Client: What surface of the target does the binder cover?

Consultant: A patch of helices, strands and loops on 5-formyltetrahydrofolate cyclo-ligase from Gammaproteobacteria, mixing charged residues with hydrophobic ones. Every structure and binding outcome here is computed, not measured.

Client: The target sequence is: MTASERKEEQRRELIRRRLALDEGQRERADAAISGAVRRLVDELDFGIIAGFVAHRGEPDLSAALSWLDEEDRAVLLPVVRDLDMHFRRWRPDAAMKANRFGIPEPVGSEGFAPAQIDLVLMPLVGFAADGARLGMGAGFYDRAFAFRHGRPDDLPRLVGVAYAVQEAESLPVDDWDVPLDGIITEQGLRWFE

The starting nanobody is: EVQLQASGGGFVQPGGSLRLSCAASGSIFSAPIMGWFRQAPGKEREFVSAIYRFWGGFSYYADSVKGRFTISRDNSKNTVYLQMNSLRAEDTATYYCAPAYGVDDTSDYTYWGQGTQVTVSS

A model of the two together, with the target as the first chain:
Amino acid sequence: MTASERKEEQRRELIRRRLALDEGQRERADAAISGAVRRLVDELDFGIIAGFVAHRGEPDLSAALSWLDEEDRAVLLPVVRDLDMHFRRWRPDAAMKANRFGIPEPVGSEGFAPAQIDLVLMPLVGFAADGARLGMGAGFYDRAFAFRHGRPDDLPRLVGVAYAVQEAESLPVDDWDVPLDGIITEQGLRWFE
Amino acid sequence: EVQLQASGGGFVQPGGSLRLSCAASGSIFSAPIMGWFRQAPGKEREFVSAIYRFWGGFSYYADSVKGRFTISRDNSKNTVYLQMNSLRAEDTATYYCAPAYGVDDTSDYTYWGQGTQVTVSS
């Protein structure tokens, strides 16, 4: 089995684990994750936060993102164009349009450059104790935040968001993978390094 | 233990309308997406429509129902609705509601009650 085939098999397994959570487990986990996000943003006083719309069983950040907007913080969501990822402001009344992946994106709102962001909450398929992560393979976040390579203490802080069941014993790391600074699960925040 | 209850089905002539309701309890209604699915005798269950709990109530429709069906939700009543207009014979099926985690996946959804039968016939 090739290295590429092993990665794809790991993706399928980890997505299966995530989708197997029942609704009660998800509700409790999402509440804990939202609490950890709110606490992180408040404690470090982050002003510009990029989140995501949950897809394929990812943690639902909507409660946390709504709270951050109510607290007068700028909340951003990704906007995908071709191979690139951009970020636009979201508010609860924002007009939305599906991208080519079927994921809602804000329309007509203020755009922000990746370097302007304080905290990026990143979806992922899997993570490991050494901070390795496995995404869907399209590399959108890796390209958008490539400038963080070699600058581990700079903003934005790159924090993965996942359920605990998405932790793998080990994951392959490629040279172009953007590093995570930390991970939030229903078990709390963990910083890497 | 936690239930979804679909109702509002019935017998209707082609071109007619029906409104389905789905009352949900607790943690089920907290799901990020609520969806309607249908299954005709001898066929696979298929996606009909879905609505986000959040994100402005963003909604999806299968191509076969787009323009004829409208999904909506009332969070104060823990209820999702499906307004079905311009009904056709091919819409005849048992309709189910369920939490959804993506609109492109017909994977394992748990249905906690009987669906509601919609029969479109002259």
């Amino acid at each position: 089995m090739t290295a590429s085939e092993r990665k794809e098999e790991q993706r399928r397994e980890l997505i299966r684990r995530r989708l197997a959570l029942d609704e009660g487990q998800r509700e409790r986990a999402d509440a804990a994750i939202s609490g950890a996000v709110r606490r992180l943003v408040d404690e470090l006083d982050f002003g510009i936060i990029a989140g995501f719309v949950a897809h394929r069983g990812e943690p639902d950040l909507s409660a946390a993102l709504s709270w951050l907007d109510e607290e007068d913080r700028a909340v951003l969501l990704p906007v995908v164009r071709d191979l690139d990822m951009h970020f636009r402001r979201w508010r609860p009344d924002a007009a939305m349009k599906a991208n080519r992946f079927g994921i809602p994106e804000p329309v007509g709102s203020e755009g922000f450059a990746p370097a302007q962001i304080d905290l990026v909450l990143m979806p992922l398929v899997g993570f490991a104790a050494d901070g390795a992560r496995l995404g869907m393979g399209a590399g959108f976040y890796d390209r958008a935040f490539a400038f963080r390579h070699g600058r581990p203490d700079d903003l934005p802080r790159l924090v993965g968001v996942a359920y605990a069941v998405q932790e793998a014993e080990s994951l392959p790391v490629d040279d172009w993978d953007v590093p995570l600074d930390g991970i939030i699960t229903e078990q709390g925040l963990r910083w890497f390094e | 233990e936690v239930q979804l209850q679909a109702s509002g089905g019935g017998f209707v002539q082609p071109g007619g309308s029906l409104r389905l309701s789905c009352a949900a309890s607790g943690s089920i209604f907290s799901a990020p997406i609520m969806g309607w699915f249908r299954q005709a005798p001898g066929k696979e269950r298929e996606f009909v429509s879905a609505i986000y709990r959040f994100w402005g109530g963003f909604s999806y429709y299968a191509d076969s129902v787009k323009g004829r069906f409208t999904i909506s939700r009332d969070n104060s009543k823990n209820t999702v609705y499906l307004q079905m207009n311009s009904l056709r014979a091919e819409d005849t099926a048992t309709y189910y509601c369920a939490p959804a985690y993506g609109v492109d996946d017909t994977s394992d959804y748990t249905y906690w009650g009987q669906g509601t039968q919609v029969t479109v016939s002259s």

Numbering runs sequentially along each chain. What does the first round, S27H+Y52F+R53K, do?

Consultant: Predicted affinity is about unchanged, so the parent sequence, our best so far, stays. In CDR2, Phe52 rests against the target's Val53 and Pro104 as tyrosine did, while Lys53 loses arginine's salt bridge to target Asp60. His27 in CDR1 remains peripheral, and binder Ser30 loses its hydrogen bond to target Glu27. Those two polar links seem dispensable here.

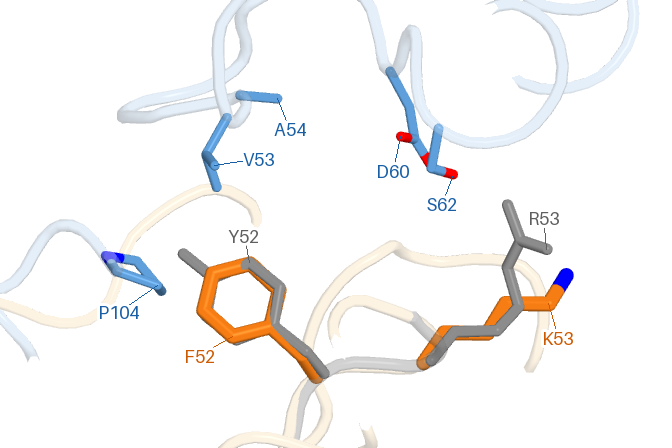
Y52F and R53K near target Val53, Asp60 and Pro104, with old side chains gray, new ones orange and target residues blue. Each close-up shows one of several predicted models, with close polar atoms joined by dashes; the text counts only contacts that most of the models share.

Client: What about Y52R+D105P?

Consultant: Predicted affinity decreases sharply, and no reliable pose emerges. Arginine puts a charge where the binder's Tyr52 met hydrophobic Val53 and Pro104 on the target. Proline could also distort CDR3, where Asp105 only grazed target Leu19.

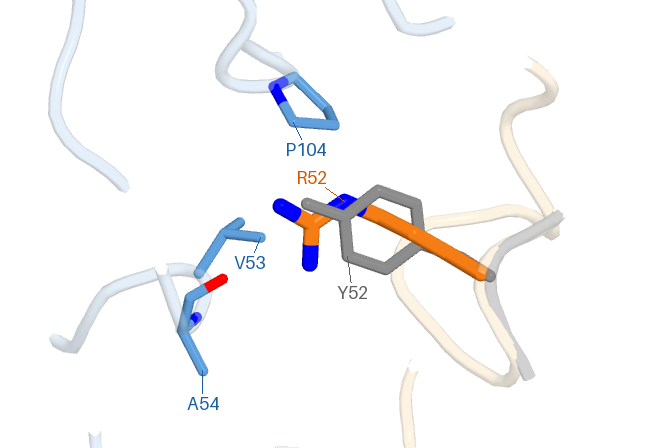
Y52R, laid onto the earlier pose, beside target Val53, Ala54 and Pro104.

Client: And F54Y+W55F+D104Q?

Consultant: It scores far below the parent sequence, with no dependable pose. The binder's Trp55 nestled among target Val53, Ser62, Leu77, Trp90 and Met96, a site phenylalanine may underfill. But binder Phe54 also touched Ser62, Ser66 and Trp90, and binder Asp104 brushed target His55, so the cause isn't isolated.

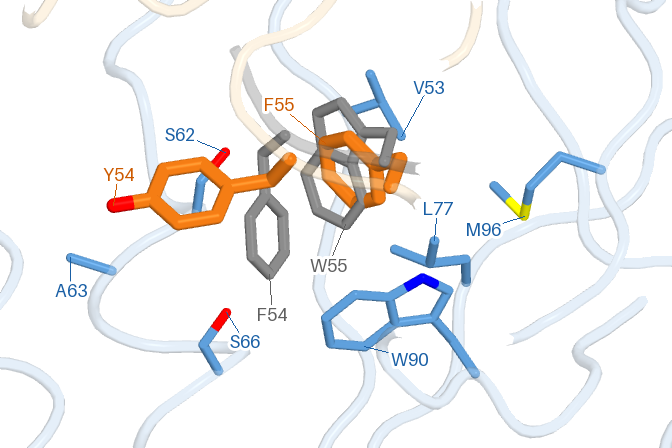
W55F and F54Y with target Val53, Ser62, Leu77, Trp90 and Met96.

Client: How does S27D+P32Q+G56S fare?

Consultant: Predicted affinity falls steeply and the pose becomes uncertain. The new Asp27 would sit near the target's Glu23 and Glu27, plausibly repelling them. The variant also replaces Pro32, which leaned on target Asp60, and flexible Gly56, near target Pro92.

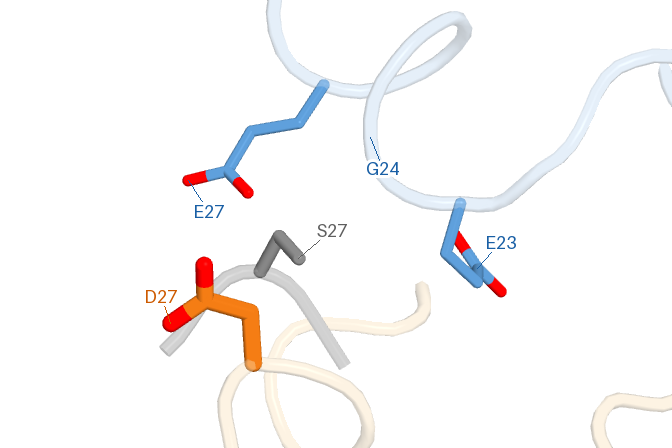
S27D near target Glu23, Gly24 and Glu27.

Client: Next is P32T+Y101R+T110I.

Consultant: Predicted affinity increases, and this becomes the parent sequence. Thr32 adds a hydrogen bond to target Asp60 that proline couldn't make. In CDR3, Arg101 keeps tyrosine's backbone bonds to target Arg56 and Gly57, and adds a salt bridge to Glu23 and a bond to Leu21's backbone, despite positive Arg26 nearby. Binder Ile110 has no steady contact, while Tyr52 gains a bond to target Ala54's backbone. The added polar pairing probably helps, though no single change can be credited.

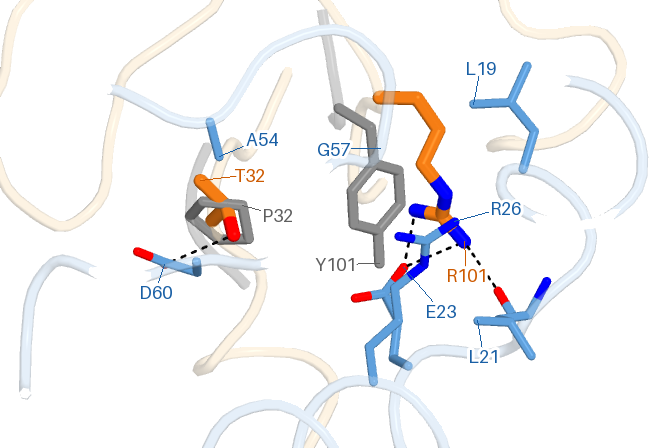
Y101R and P32T among target Leu21, Glu23, Arg26, Gly57 and Asp60.

Client: What happens with S27R+R53N+F54L?

Consultant: It scores well below the new parent sequence and can't be placed confidently. The binder's Ser27 lay against target Glu23 and Glu27, Arg53 paired with Asp60, and Phe54 touched Ser62. Arginine should suit those glutamates in charge, so its bulk or the CDR2 changes may be responsible.

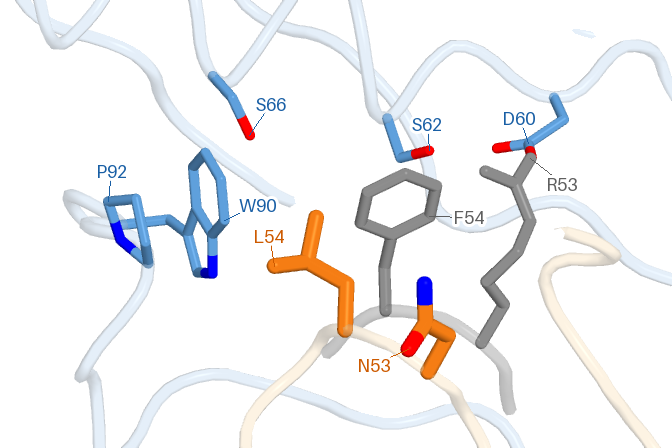
F54L and R53N near target Asp60, Ser62 and Trp90.

Client: And S27N+S30Y+A31K?

Consultant: Predicted affinity drops heavily, again without a trustworthy pose. All three enlarge small CDR1 residues facing the target's Glu23 and Glu27, and tyrosine replaces the Ser30 that hydrogen-bonded to Glu27. Crowding is a reasonable guess.

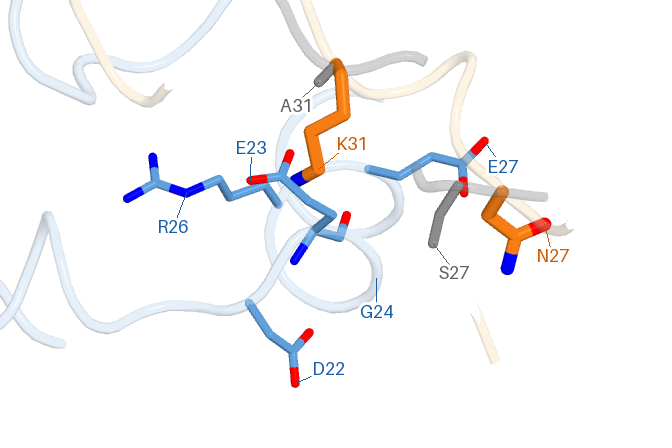
S27N and A31K, laid onto the earlier pose, near target Glu23, Arg26 and Glu27.

Client: What does R53K+F54I+R101Y give?

Consultant: A large decrease in predicted affinity, and no settled pose. Tyrosine cannot form Arg101's salt bridge to target Glu23, and the CDR2 changes alter the residues meeting target Asp60 and Ser62. Lys53 and Tyr101 were tolerated earlier, so Ile54 or the combination may matter.

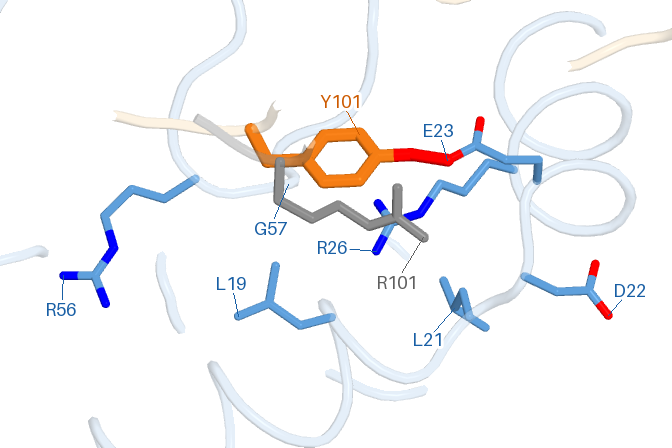
R101Y near target Leu21, Glu23, Arg26 and Gly57.

Client: How about F54E+R101Y?

Consultant: That scores far below the parent sequence. Where phenylalanine touched target Ser62, Glu54 brings negative charge close to target Asp60. The binder's Tyr101 lies against target Leu19 and Arg56 without arginine's salt bridge or backbone bonds, and Tyr52 loses its bond to Ala54. Repulsion and lost pairing probably both contribute.

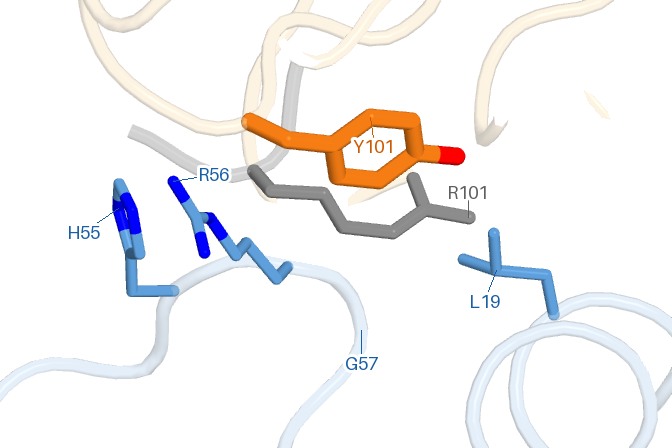
R101Y, with the old binder laid onto the new pose, near target Leu19, Arg56 and Gly57.

Client: Then F29K+F54S?

Consultant: It scores above the parent sequence and replaces it. Ser54 hydrogen-bonds to target Ser62, which phenylalanine merely touched, suggesting a small hydroxyl suits this polar spot. Binder position 29 has no steady contact before or after, though lysine could act indirectly.

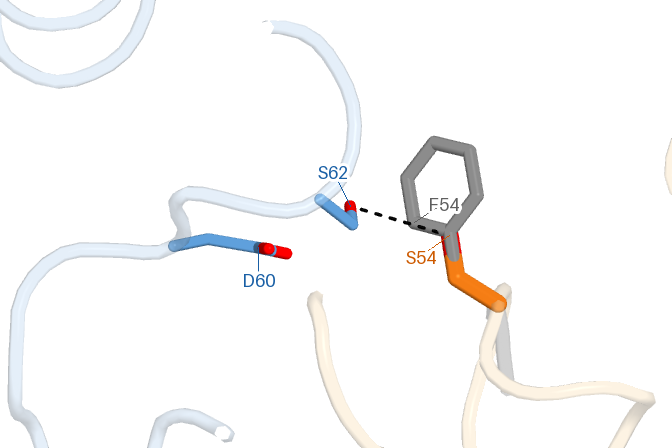
F54S beside target Asp60 and Ser62.

Client: What comes of R53F+F58A+G102V?

Consultant: Predicted affinity decreases greatly, and the binder shifts. Phe53 loses the salt bridge to target Asp60. The binder's Phe58 covered target Met96, Lys97, Ala98 and Pro104, whereas alanine reaches only Pro104. Binder Val102 newly touches target Arg56, and Tyr52 and Trp55 gain contacts, but CDR1 loses its hydrogen bonds to Glu27. Removing the ring at 58 plausibly unseats the interface.

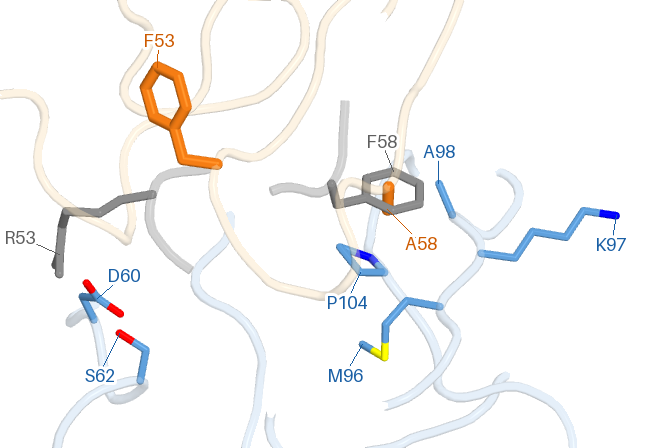
F58A and R53F with target Asp60, Met96, Lys97, Ala98 and Pro104.

Client: And S30R+W55L+Y109N?

Consultant: This scores far below the parent sequence, with no credible pose. Leucine probably can't fill Trp55's site between the target's Val53, Leu77 and Trp90. Arginine also replaces Ser30, which bonded to target Glu27, while binder Tyr109 had no steady contact to lose.

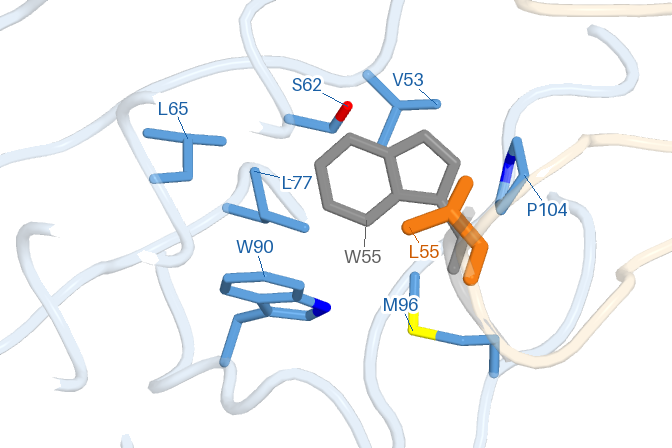
W55L among target Val53, Leu77, Trp90 and Met96.

Client: What about Y52F+Y109H?

Consultant: Predicted affinity decreases. Phe52 still meets target Val53 and Pro104 but lacks the hydroxyl to bond with Ala54's backbone. That bond was absent in the first round, perhaps explaining why Y52F was tolerated then. However, binder His109 now skims target Arg16 and Leu19, and the binder's Ser27 and Arg53 lose their links to Glu27 and Asp60.

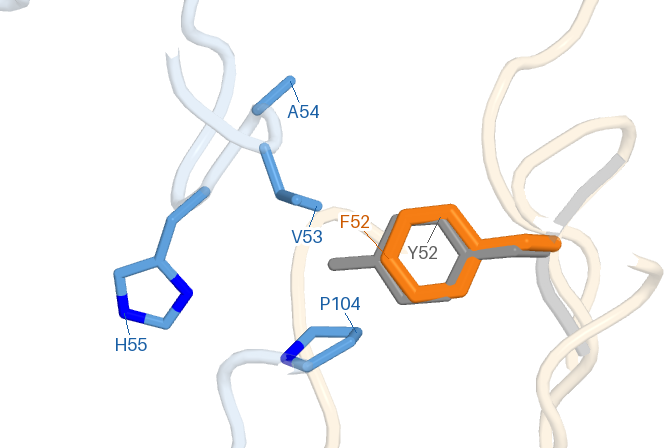
Y52F beside target Val53, Ala54 and Pro104.

Client: How does G56N+A100G+V103L do?

Consultant: Predicted affinity increases, giving a new parent sequence. Asn56 only grazes target Pro92 and Asp93, and binder Gly100 and Leu103 have no steady contacts, so direct contacts don't explain the gain. CDR1 does rearrange: Ser30 switches its hydrogen bond from target Glu27 to Glu23, and Lys29 settles against Glu27.

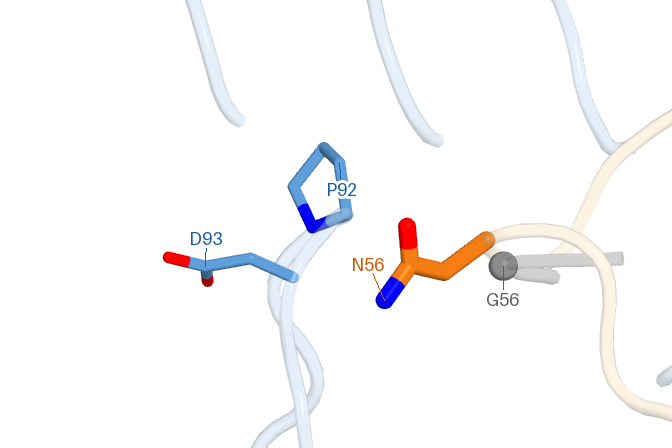
G56N near target Pro92 and Asp93.

Client: And S30N+R101H+D105E?

Consultant: It scores far below the parent sequence. His101 offers target Glu23 a hydrogen bond in place of arginine's salt bridge, and Asn30 bonds to Glu27 instead of Glu23. Binder Ile110 also loses contact with Glu23, while position 105 stays off the interface. Despite a regained bond between Thr32 and target Asp60, a weaker hold on Glu23 may explain the drop.

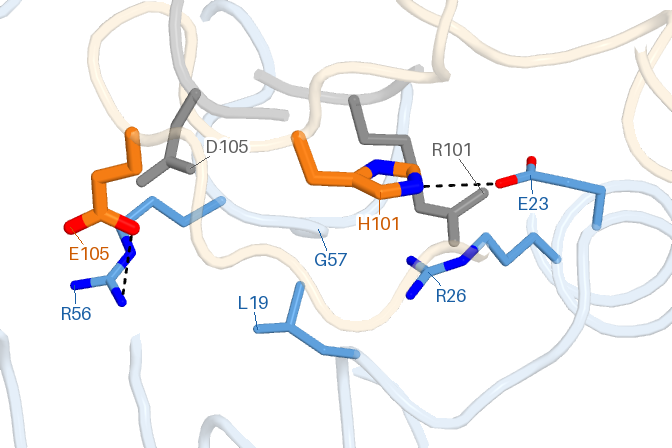
R101H and D105E with target Leu19, Glu23, Arg26, Arg56 and Gly57.

Client: Which design is best overall?

Consultant: The one carrying F29K+P32T+F54S+G56N+A100G+Y101R+V103L+T110I. Its predicted affinity is far above the starting design's, with a confidently modelled interface.

Its sequence is: EVQLQASGGGFVQPGGSLRLSCAASGSIKSATIMGWFRQAPGKEREFVSAIYRSWNGFSYYADSVKGRFTISRDNSKNTVYLQMNSLRAEDTATYYCAPGRGLDDTSDYIYWGQGTQVTVSS

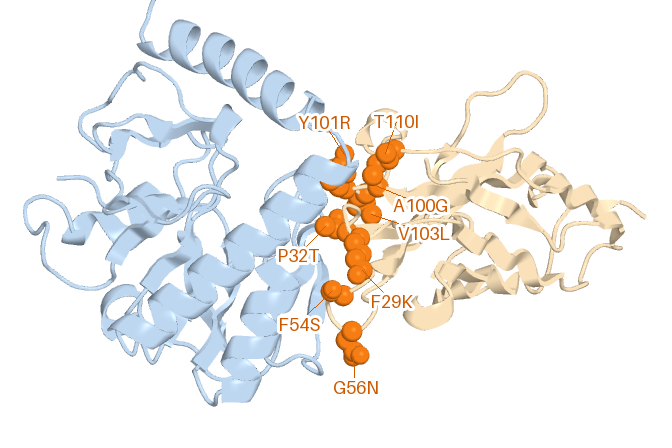
The final complex, target pale blue and binder pale orange, with side chains that differ from the start as orange spheres.

Client: So what does this target want from a binder?

Consultant: The predictions favor aromatic side chains on its hydrophobic surface: binder Trp55 against target Val53, Leu77 and Trp90, Phe58 across Met96 to Ala98, and Tyr52 on Val53 and Pro104. Framework Tyr60 bonds to target Gly102's backbone, though it was never varied.

For the polar surface, they favor binder Arg101 paired with target Glu23, small serines at 27 and 30 beside Glu27 and Glu23, Thr32 against Asp60, and Ser54 bonded to Ser62.

They argue against shrinking Trp55 or Phe58, putting charge at 52, crowding CDR1, or placing acidic side chains near the target's Glu23, Glu27 and Asp60. Since every round combines changes, these preferences remain inferences.